Interviewer: The starting design is a nanobody against female-specific histamine-binding protein 1 from the tick Rhipicephalus appendiculatus.

The target sequence is: DKPVWADEAANGEHQDAWKHLQKLVEENYDLIKATYKNDPVWGNDFTCVGTAAQNLNEDEKNVEAWFMFMNNADTVYQHTFEKATPDKMYGYNKENAITYQTEDGQVLTDVLAFSDDNCYVIYALGPDGSGAGYELWATDYTDVPASCLEKFNEYAAGLPVRDVYTSDCLPE

The nanobody sequence is: EVQLVESGGGLVQPGGSLRLSCAASGFTLSLNIYIGWVRRAPGKGEELVARIRPKDGTTYYADSVKGRFTISADISKNTAYLQMNSLRVEDTAVYYCARMMSYANSVSAVNIWGQGTLVTVSS

This is the structural model for those sequences.
């Protein structure tokens, strides 16, 4: 049941959740591709999802994550602020996951499957702990690093893949 | 820690000019970020007056300032600027430097705010 990439000795240097959260404070990331359509926070048929973080607290090891998104419920961008804390999954000694406290009181966990300087791959868990799917994130949707794209394609093999952030997301 | 520090505000007569500066720390302007200037006039809401993506130079200007204000960035100094020419009394406001996401040319895309600098244009 454990994903093949959940091997700390082999992959742990690309799965440091706290370092990842600190990178979100430094620059914006866009959700390039996903293998699922419906999210408990972003809603149904979500598109144009982006994230950043602020209010980094070194002592408590948390950040305030900001998500901006569109879905089929509204014609304007929506946003949410979620407290993000590093966490451990799959028996890791180091933190390889992020736990979010949502505005409506849910606790959701994303596992960092792979990360690189300008991109990362997330395995998103649903509210009941069942896997929702994979996400590919990058700082530039027009120039996605091959490292993350290759890992995303490998880990998401056999799952439906859709583009989430495209040029249609940019303002006129 | 990520910070934006504004400077250059002050009192100026109508028709005058000011140049605002926004020094960034905790991140570099060469990254995938947008920097904007948002103003809040007394008794009014927030207005995004200009935005730049320093990495590629892409800009946006509100109609109210187009042709009079110029946003720019100097990546080597990690600083963004707003050159304000032909100032009018209605330009009186607190001006905030802001780090923004790409999704909209509006205040809704701001995720990090500076402390603000006061610009007063007196008739």
């Amino acid at each position: 049941d454990k994903p093949v990439w959940a091997d700390e000795a082999a992959n742990g240097e690309h799965q440091d959740a706290w370092k990842h959260l600190q990178k979100l404070v430094e620059e914006n990331y866009d959700l390039i591709k996903a293998t699922y359509k419906n999210d408990p926070v972003w809603g149904n048929d979500f598109t144009c999802v982006g994230t950043a973080a602020q209010n980094l607290n070194e002592d408590e090891k948390n950040v305030e994550a900001w998500f901006m998104f569109m879905n089929n419920a509204d014609t304007v961008y929506q946003h949410t602020f979620e407290k993000a804390t590093p966490d451990k999954m799959y028996g890791y000694n180091k933190e390889n996951a992020i736990t979010y406290q949502t505005e409506d009181g849910q606790v959701l966990t994303d596992v960092l499957a792979f990360s690189d300087d300008n991109c990362y791959v997330i395995y998103a868990l649903g509210p009941d702990g069942s896997g929702a799917g994979y996400e590919l994130w990058a700082t530039d949707y027009t120039d996605v690093p091959a490292s993350c794209l290759e890992k995303f394609n490998e880990y998401a093999a056999g799952l439906p893949v859709r583009d989430v952030y495209t040029s249609d997301c940019l303002p006129e | 820690e990520v910070q934006l520090v504004e400077s250059g505000g002050g009192l100026v007569q109508p028709g005058g000019s000011l140049r605002l500066s926004c020094a960034a720390s905790g991140f570099t302007l060469s990254l995938n970020i947008y920097i904007g200037w948002v103003r809040r006039a007394p008794g009014k809401g927030e207005e995004l007056v200009a935005r730049i993506r320093p990495k590629d130079g892409t800009t946006y200007y509100a109609d109210s300032v187009k042709g009079r204000f110029t946003i720019s960035a100097d990546i080597s100094k990690n600083t963004a600027y707003l050159q304000m020419n032909s100032l009018r009394v209605e330009d009186t406001a607190v001006y905030y430097c802001a780090r923004m996401m790409s999704y909209a040319n509006s205040v809704s895309a701001v995720n990090i705010w500076g402390q603000g600098t006061l610009v007063t244009v007196s008739s």

How does it sit?

Designer: The structures are computed, and every change in binding is a prediction rather than a measurement. Numbering runs sequentially along each chain, with no antibody scheme. The binder's CDR1 lies against target Glu26, Glu27, Asn28 and Thr139. Its CDR3 covers a strand surface around target Gly50, Trp66 and Met68, and reaches Asp30. Each mutant is compared with the parent, the best design so far.

Interviewer: What does R99K do in CDR3?

Designer: It is predicted to be harmless, with no real gain, so the parent stays. Arginine hydrogen-bonds to the backbone of target Val25 and Glu26, whereas lysine bonds to Asn28, perhaps an even trade.

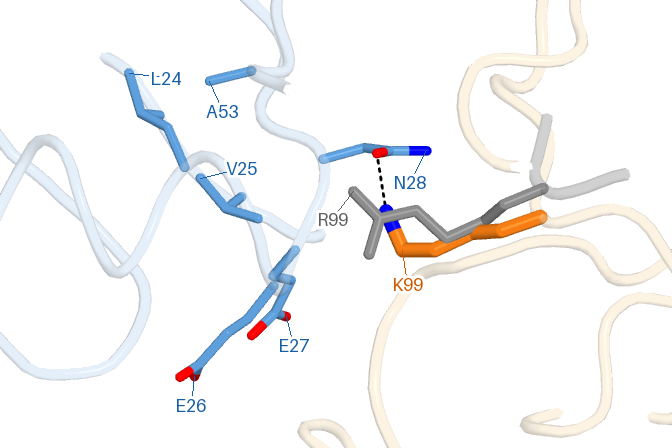
R99K near target Val25, Glu26 and Asn28, with the old side chain gray, the new one orange and target residues blue. The close-ups each come from a single predicted structure, whose polar contacts are dashed; only those that persist from model to model count as bonds in the text.

Interviewer: And N111Y, further along CDR3?

Designer: That swap is predicted to be helpful and is carried forward. Asparagine only rests against target Trp66. Tyrosine keeps that contact, reaches Ala52 and hydrogen-bonds to Asn28, so the larger ring probably covers this patch better.

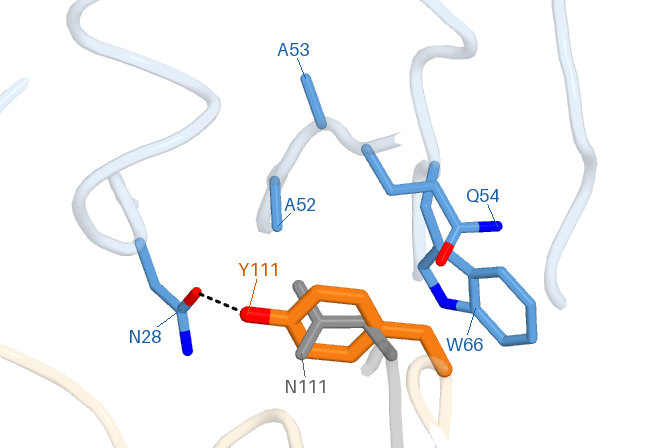
N111Y beside target Asn28, Ala52 and Trp66.

Interviewer: What about Y103R with S106D, both in CDR3?

Designer: Together they are predicted to be helpful, and both join the parent. Like tyrosine, binder Arg103 lies against target Met68, Tyr77 and Tyr165, but it forms a salt bridge with Asp30 and bonds to the backbone of Cys48 and Val49. A long chain with a positive tip plausibly suits this partly greasy, acidic site. Position 106 has no lasting contact before or after, though the pairing leaves the credit unassigned.

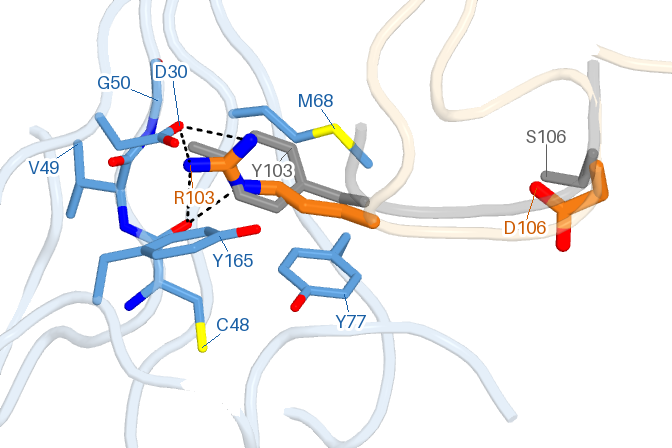
Y103R and S106D, with target Asp30, Cys48, Val49 and Tyr77.

Interviewer: How does N32L fare in CDR1?

Designer: It is predicted to be very harmful. Binder Asn32 hydrogen-bonds to the backbone of target Asn28 and Thr139. Leucine touches Thr139 and Asp140, but its side chain cannot make those bonds, and binder Met100 also loses its backbone bond to target Asn28. The asparagine seems to organize a polar network.

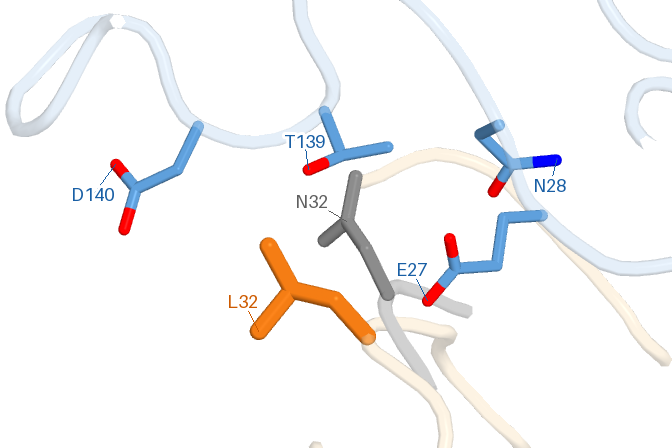
N32L among target Glu27, Asn28, Thr139 and Asp140.

Interviewer: Suppose L31S in CDR1 comes with R103Y.

Designer: This mutant is predicted to be strongly harmful. Serine replaces leucine's packing against target Glu26 and Glu27 with a bond to the Glu26 backbone. Tyrosine reduces the salt bridge with target Asp30 to a hydrogen bond. Either loss could matter, and a new salt bridge from binder Arg53 to target Asp140 apparently cannot compensate.

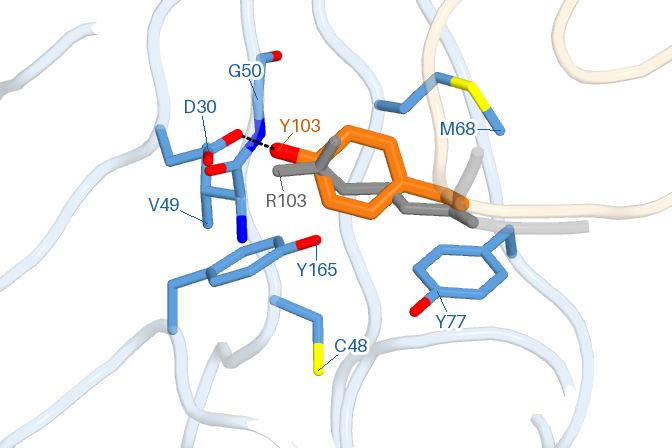
R103Y near target Asp30, Gly50 and Tyr165.

Interviewer: And L31G with R53Y in CDR2?

Designer: The pair is predicted to be helpful and becomes part of the parent. Glycine gives up leucine's packing and only grazes target Glu27, while neither residue at binder position 53 holds a steady contact. Binder Asn32 gains packing and a backbone bond with target Asn28. Glycine's flexibility may let the loop settle, but neither swap is tested alone.

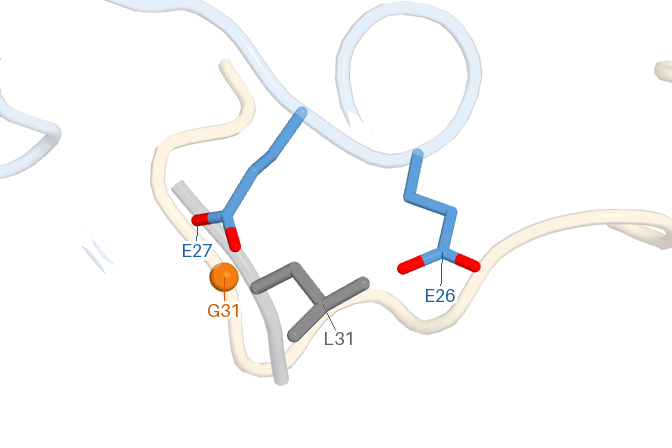
L31G beside target Glu26 and Glu27.

Interviewer: What happens with G31N?

Designer: The prediction is neutral, so glycine stays. Asparagine bonds to the backbone of target Glu26 and leans on Glu27, but neighboring binder Asn32 loses some of its hold on target Asn28. The gains and losses may cancel.

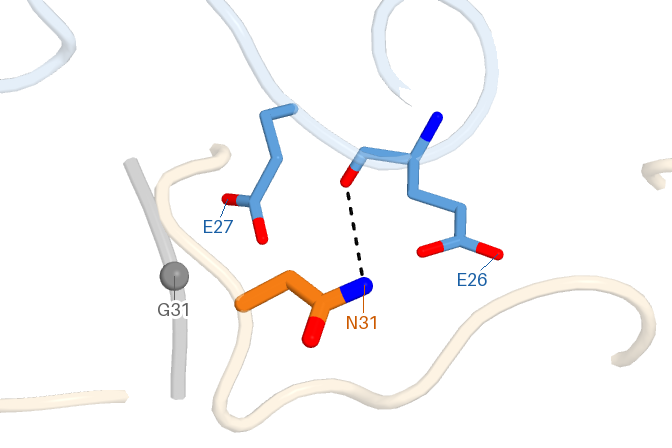
G31N beside target Glu26 and Glu27.

Interviewer: What if R103Y and Y111N are combined?

Designer: Reverting both is predicted to be harmful. Position 103 loses its salt bridge to target Asp30, and position 111 lets go of target Asn28 and Ala52, keeping only Trp66. That fits the earlier gains, without showing how the cost divides.

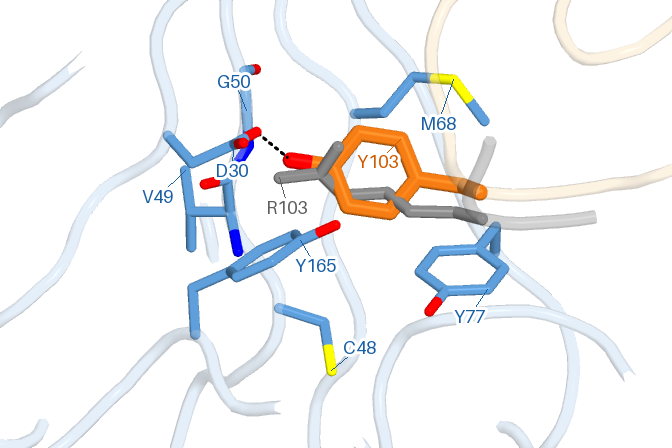
R103Y with target Asp30, Met68 and Tyr77.

Interviewer: How about I33R in CDR1 with A104V in CDR3?

Designer: They are predicted to be very harmful. Arginine exchanges isoleucine's packing on target Glu27 for a bond to the Glu26 backbone. Valine reaches target Tyr77, where alanine merely brushes Met68 and Pro171. Binder Asn32 loosens from target Asn28, but it does so with G31N too, so the contacts do not fully explain so large a drop.

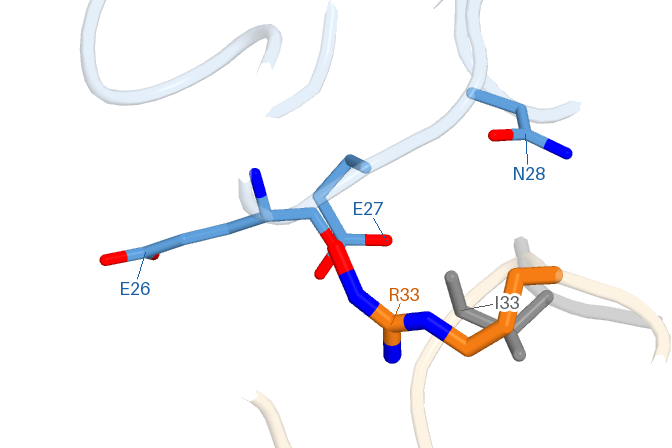
I33R near target Glu26, Glu27 and Asn28.

Interviewer: And M101F with R103G, within CDR3?

Designer: That combination is predicted to be harmful. Phenylalanine keeps methionine's contacts with target Gly50, Trp66 and Met68 and extends to Tyr77 and Tyr165. Glycine has no side chain to replace arginine's bonds to target Asp30, Cys48 and Val49, which looks the likelier cost.

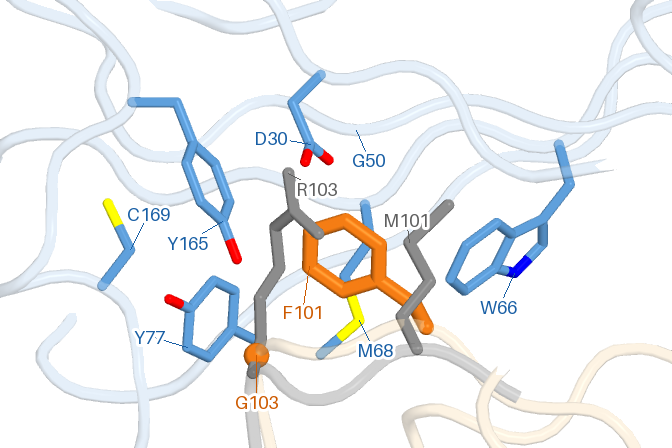
M101F and R103G, with target Asp30, Trp66, Met68 and Tyr77.

Interviewer: What if M101F is paired with Y111N?

Designer: This mutant is predicted to be harmless, about level with the parent, and is not kept. Phenylalanine covers methionine's patch plus target Ala52, while binder Asn111 still bonds to target Asn28 and touches Trp66. A ring seems acceptable at 101, which points further toward R103G as the previous mutant's problem.

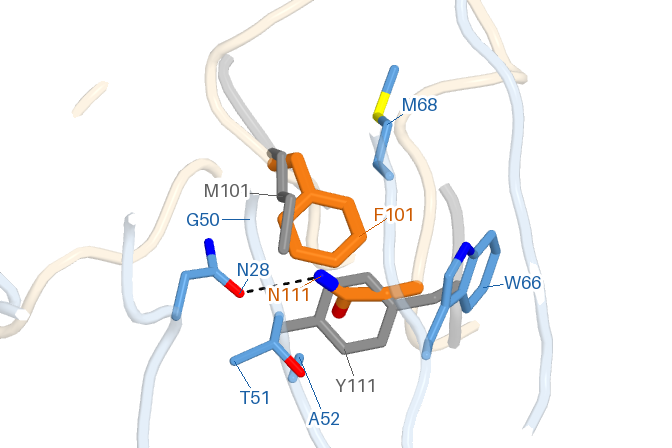
M101F and Y111N, with target Asn28, Ala52 and Trp66.

Interviewer: What comes of I33V with Y111F?

Designer: Predicted binding is essentially unchanged. The shorter valine only skims target Glu27 and its neighbors. Phenylalanine lacks the hydroxyl to bond with target Asn28, but spreads over Ala52, Ala53, Gln54, Trp66 and Phe81, which may make up the difference.

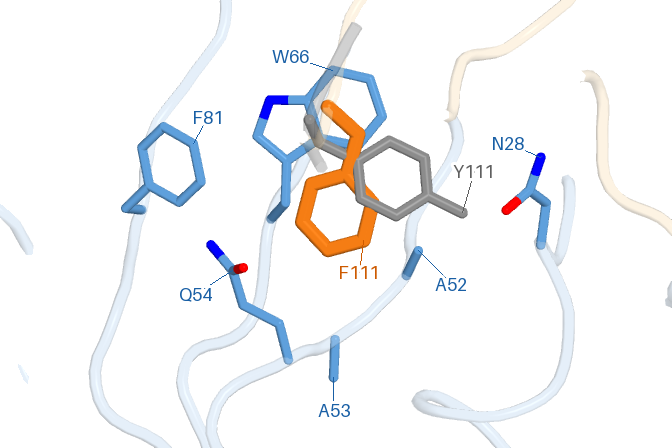
Y111F among target Ala52, Gln54, Trp66 and Phe81.

Interviewer: And T28K in CDR1 with Y111N?

Designer: These swaps are predicted to be harmless but bring no advance. Binder position 28 has no stable contact either way. Binder Asn111 leaves target Asn28 and Ala52, bonds to Gln54 and stays on Trp66. Tyrosine's earlier advantage may therefore depend on the surrounding sequence.

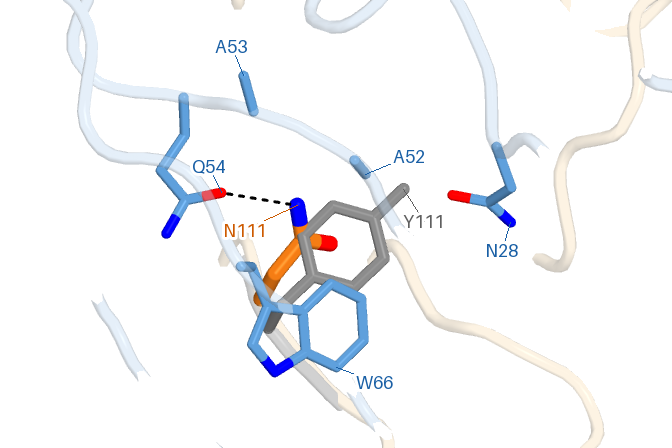
Y111N near target Asn28, Gln54 and Trp66.

Interviewer: How does R103Y do alongside S108F in CDR3?

Designer: The pair is predicted to be slightly harmful. The salt bridge to target Asp30 goes again. Phenylalanine settles against target Met68, Tyr77, Gln78 and His79, a surface serine hardly reaches, and that added packing may soften the loss.

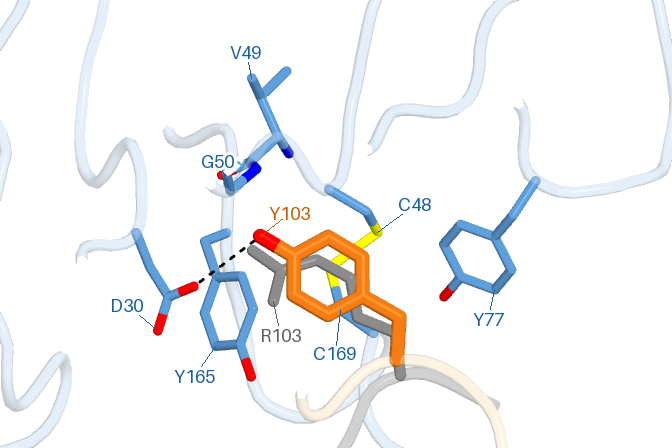
R103Y beside target Asp30, Val49 and Tyr77.

Interviewer: What does Y111F do alone?

Designer: By itself it is predicted to be neutral, and tyrosine stays. The ring again trades target Asn28 for broader packing around Trp66 and Phe81, while binder Arg99 picks up a bond to target Asn28. The hydroxyl appears dispensable.

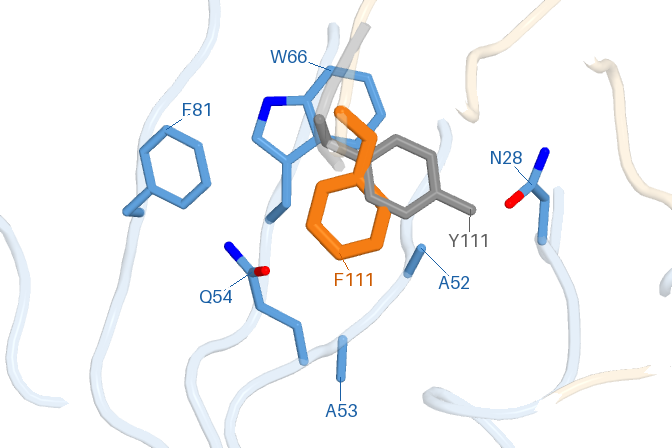
Y111F with target Asn28, Trp66 and Phe81.

Interviewer: And R99K together with A104I?

Designer: This one is predicted to be harmful. Lysine keeps arginine's bond to the backbone of target Val25, and isoleucine gains packing on Tyr77, so the contacts offer no clear cause. Since R99K is neutral in the starting design, I suspect the branched side chain at 104, though it is never isolated.

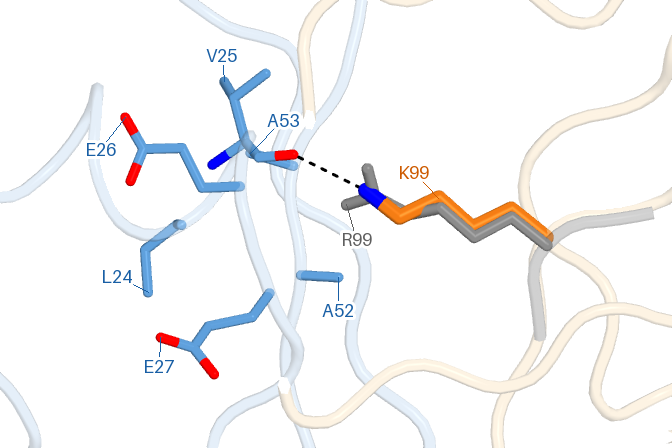
R99K near target Leu24, Val25 and Glu26.

Interviewer: What about M101D?

Designer: Aspartate there is predicted to be harmful. Methionine's packing across target Asn28, Gly50, Thr51, Trp66 and Met68 disappears, and a negative charge lands near Asp30. Lost hydrophobic cover and charge repulsion probably both contribute.

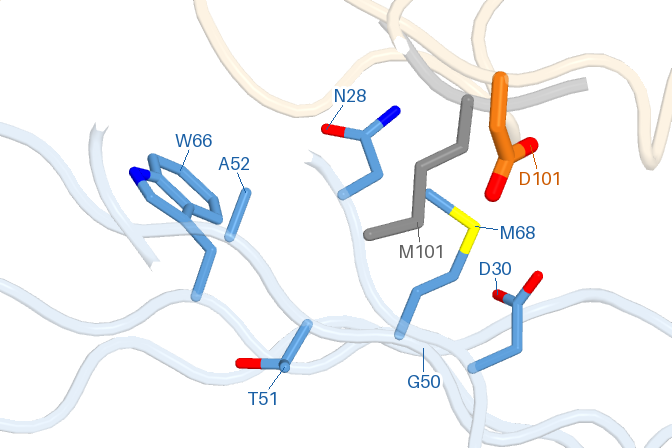
M101D among target Asp30, Gly50, Trp66 and Met68.

Interviewer: Which design comes out best overall?

Designer: The one carrying L31G, R53Y, Y103R, S106D and N111Y. Its predicted binding is far better than the starting design's, and its interface is modelled with confidence.

Its sequence is: EVQLVESGGGLVQPGGSLRLSCAASGFTLSGNIYIGWVRRAPGKGEELVARIYPKDGTTYYADSVKGRFTISADISKNTAYLQMNSLRVEDTAVYYCARMMSRANDVSAVYIWGQGTLVTVSS

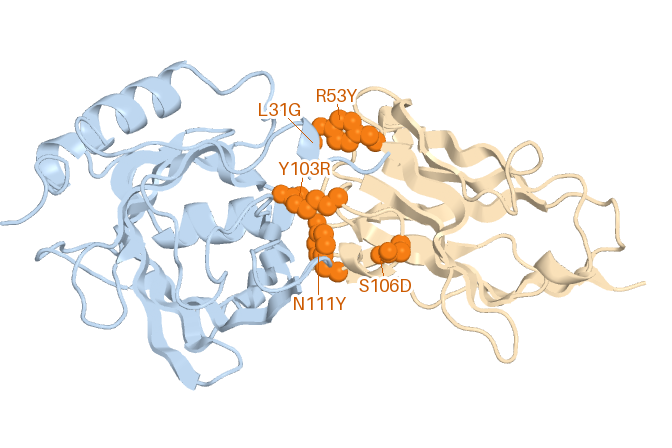
The whole final complex, with the target pale blue, the binder pale orange and side chains that differ from the start as orange spheres.

Interviewer: So what does this target want from a binder?

Designer: The predictions favor an interface carried by binder positions 32, 101 and 103, with support from 111. They favor asparagine at 32, bonding to the backbone of target Asn28 and Thr139, and arginine at 103, pairing with target Asp30 while lying along Met68, Tyr77 and Tyr165. Position 101 suits a large hydrophobic side chain over target Gly50 and Trp66, either methionine or, apparently, phenylalanine. At 111, tyrosine and phenylalanine serve about equally against target Trp66, and asparagine is tolerated in some combinations. Binder Gly31 and Tyr53 are favored as a pair, despite making little direct contact.

The predictions argue against leucine at 32, aspartate at 101 and giving up Arg103, since every mutant that removes it falls behind its parent. Arginine at 33 and branched side chains at 104 also deserve caution, although that evidence comes only from paired swaps.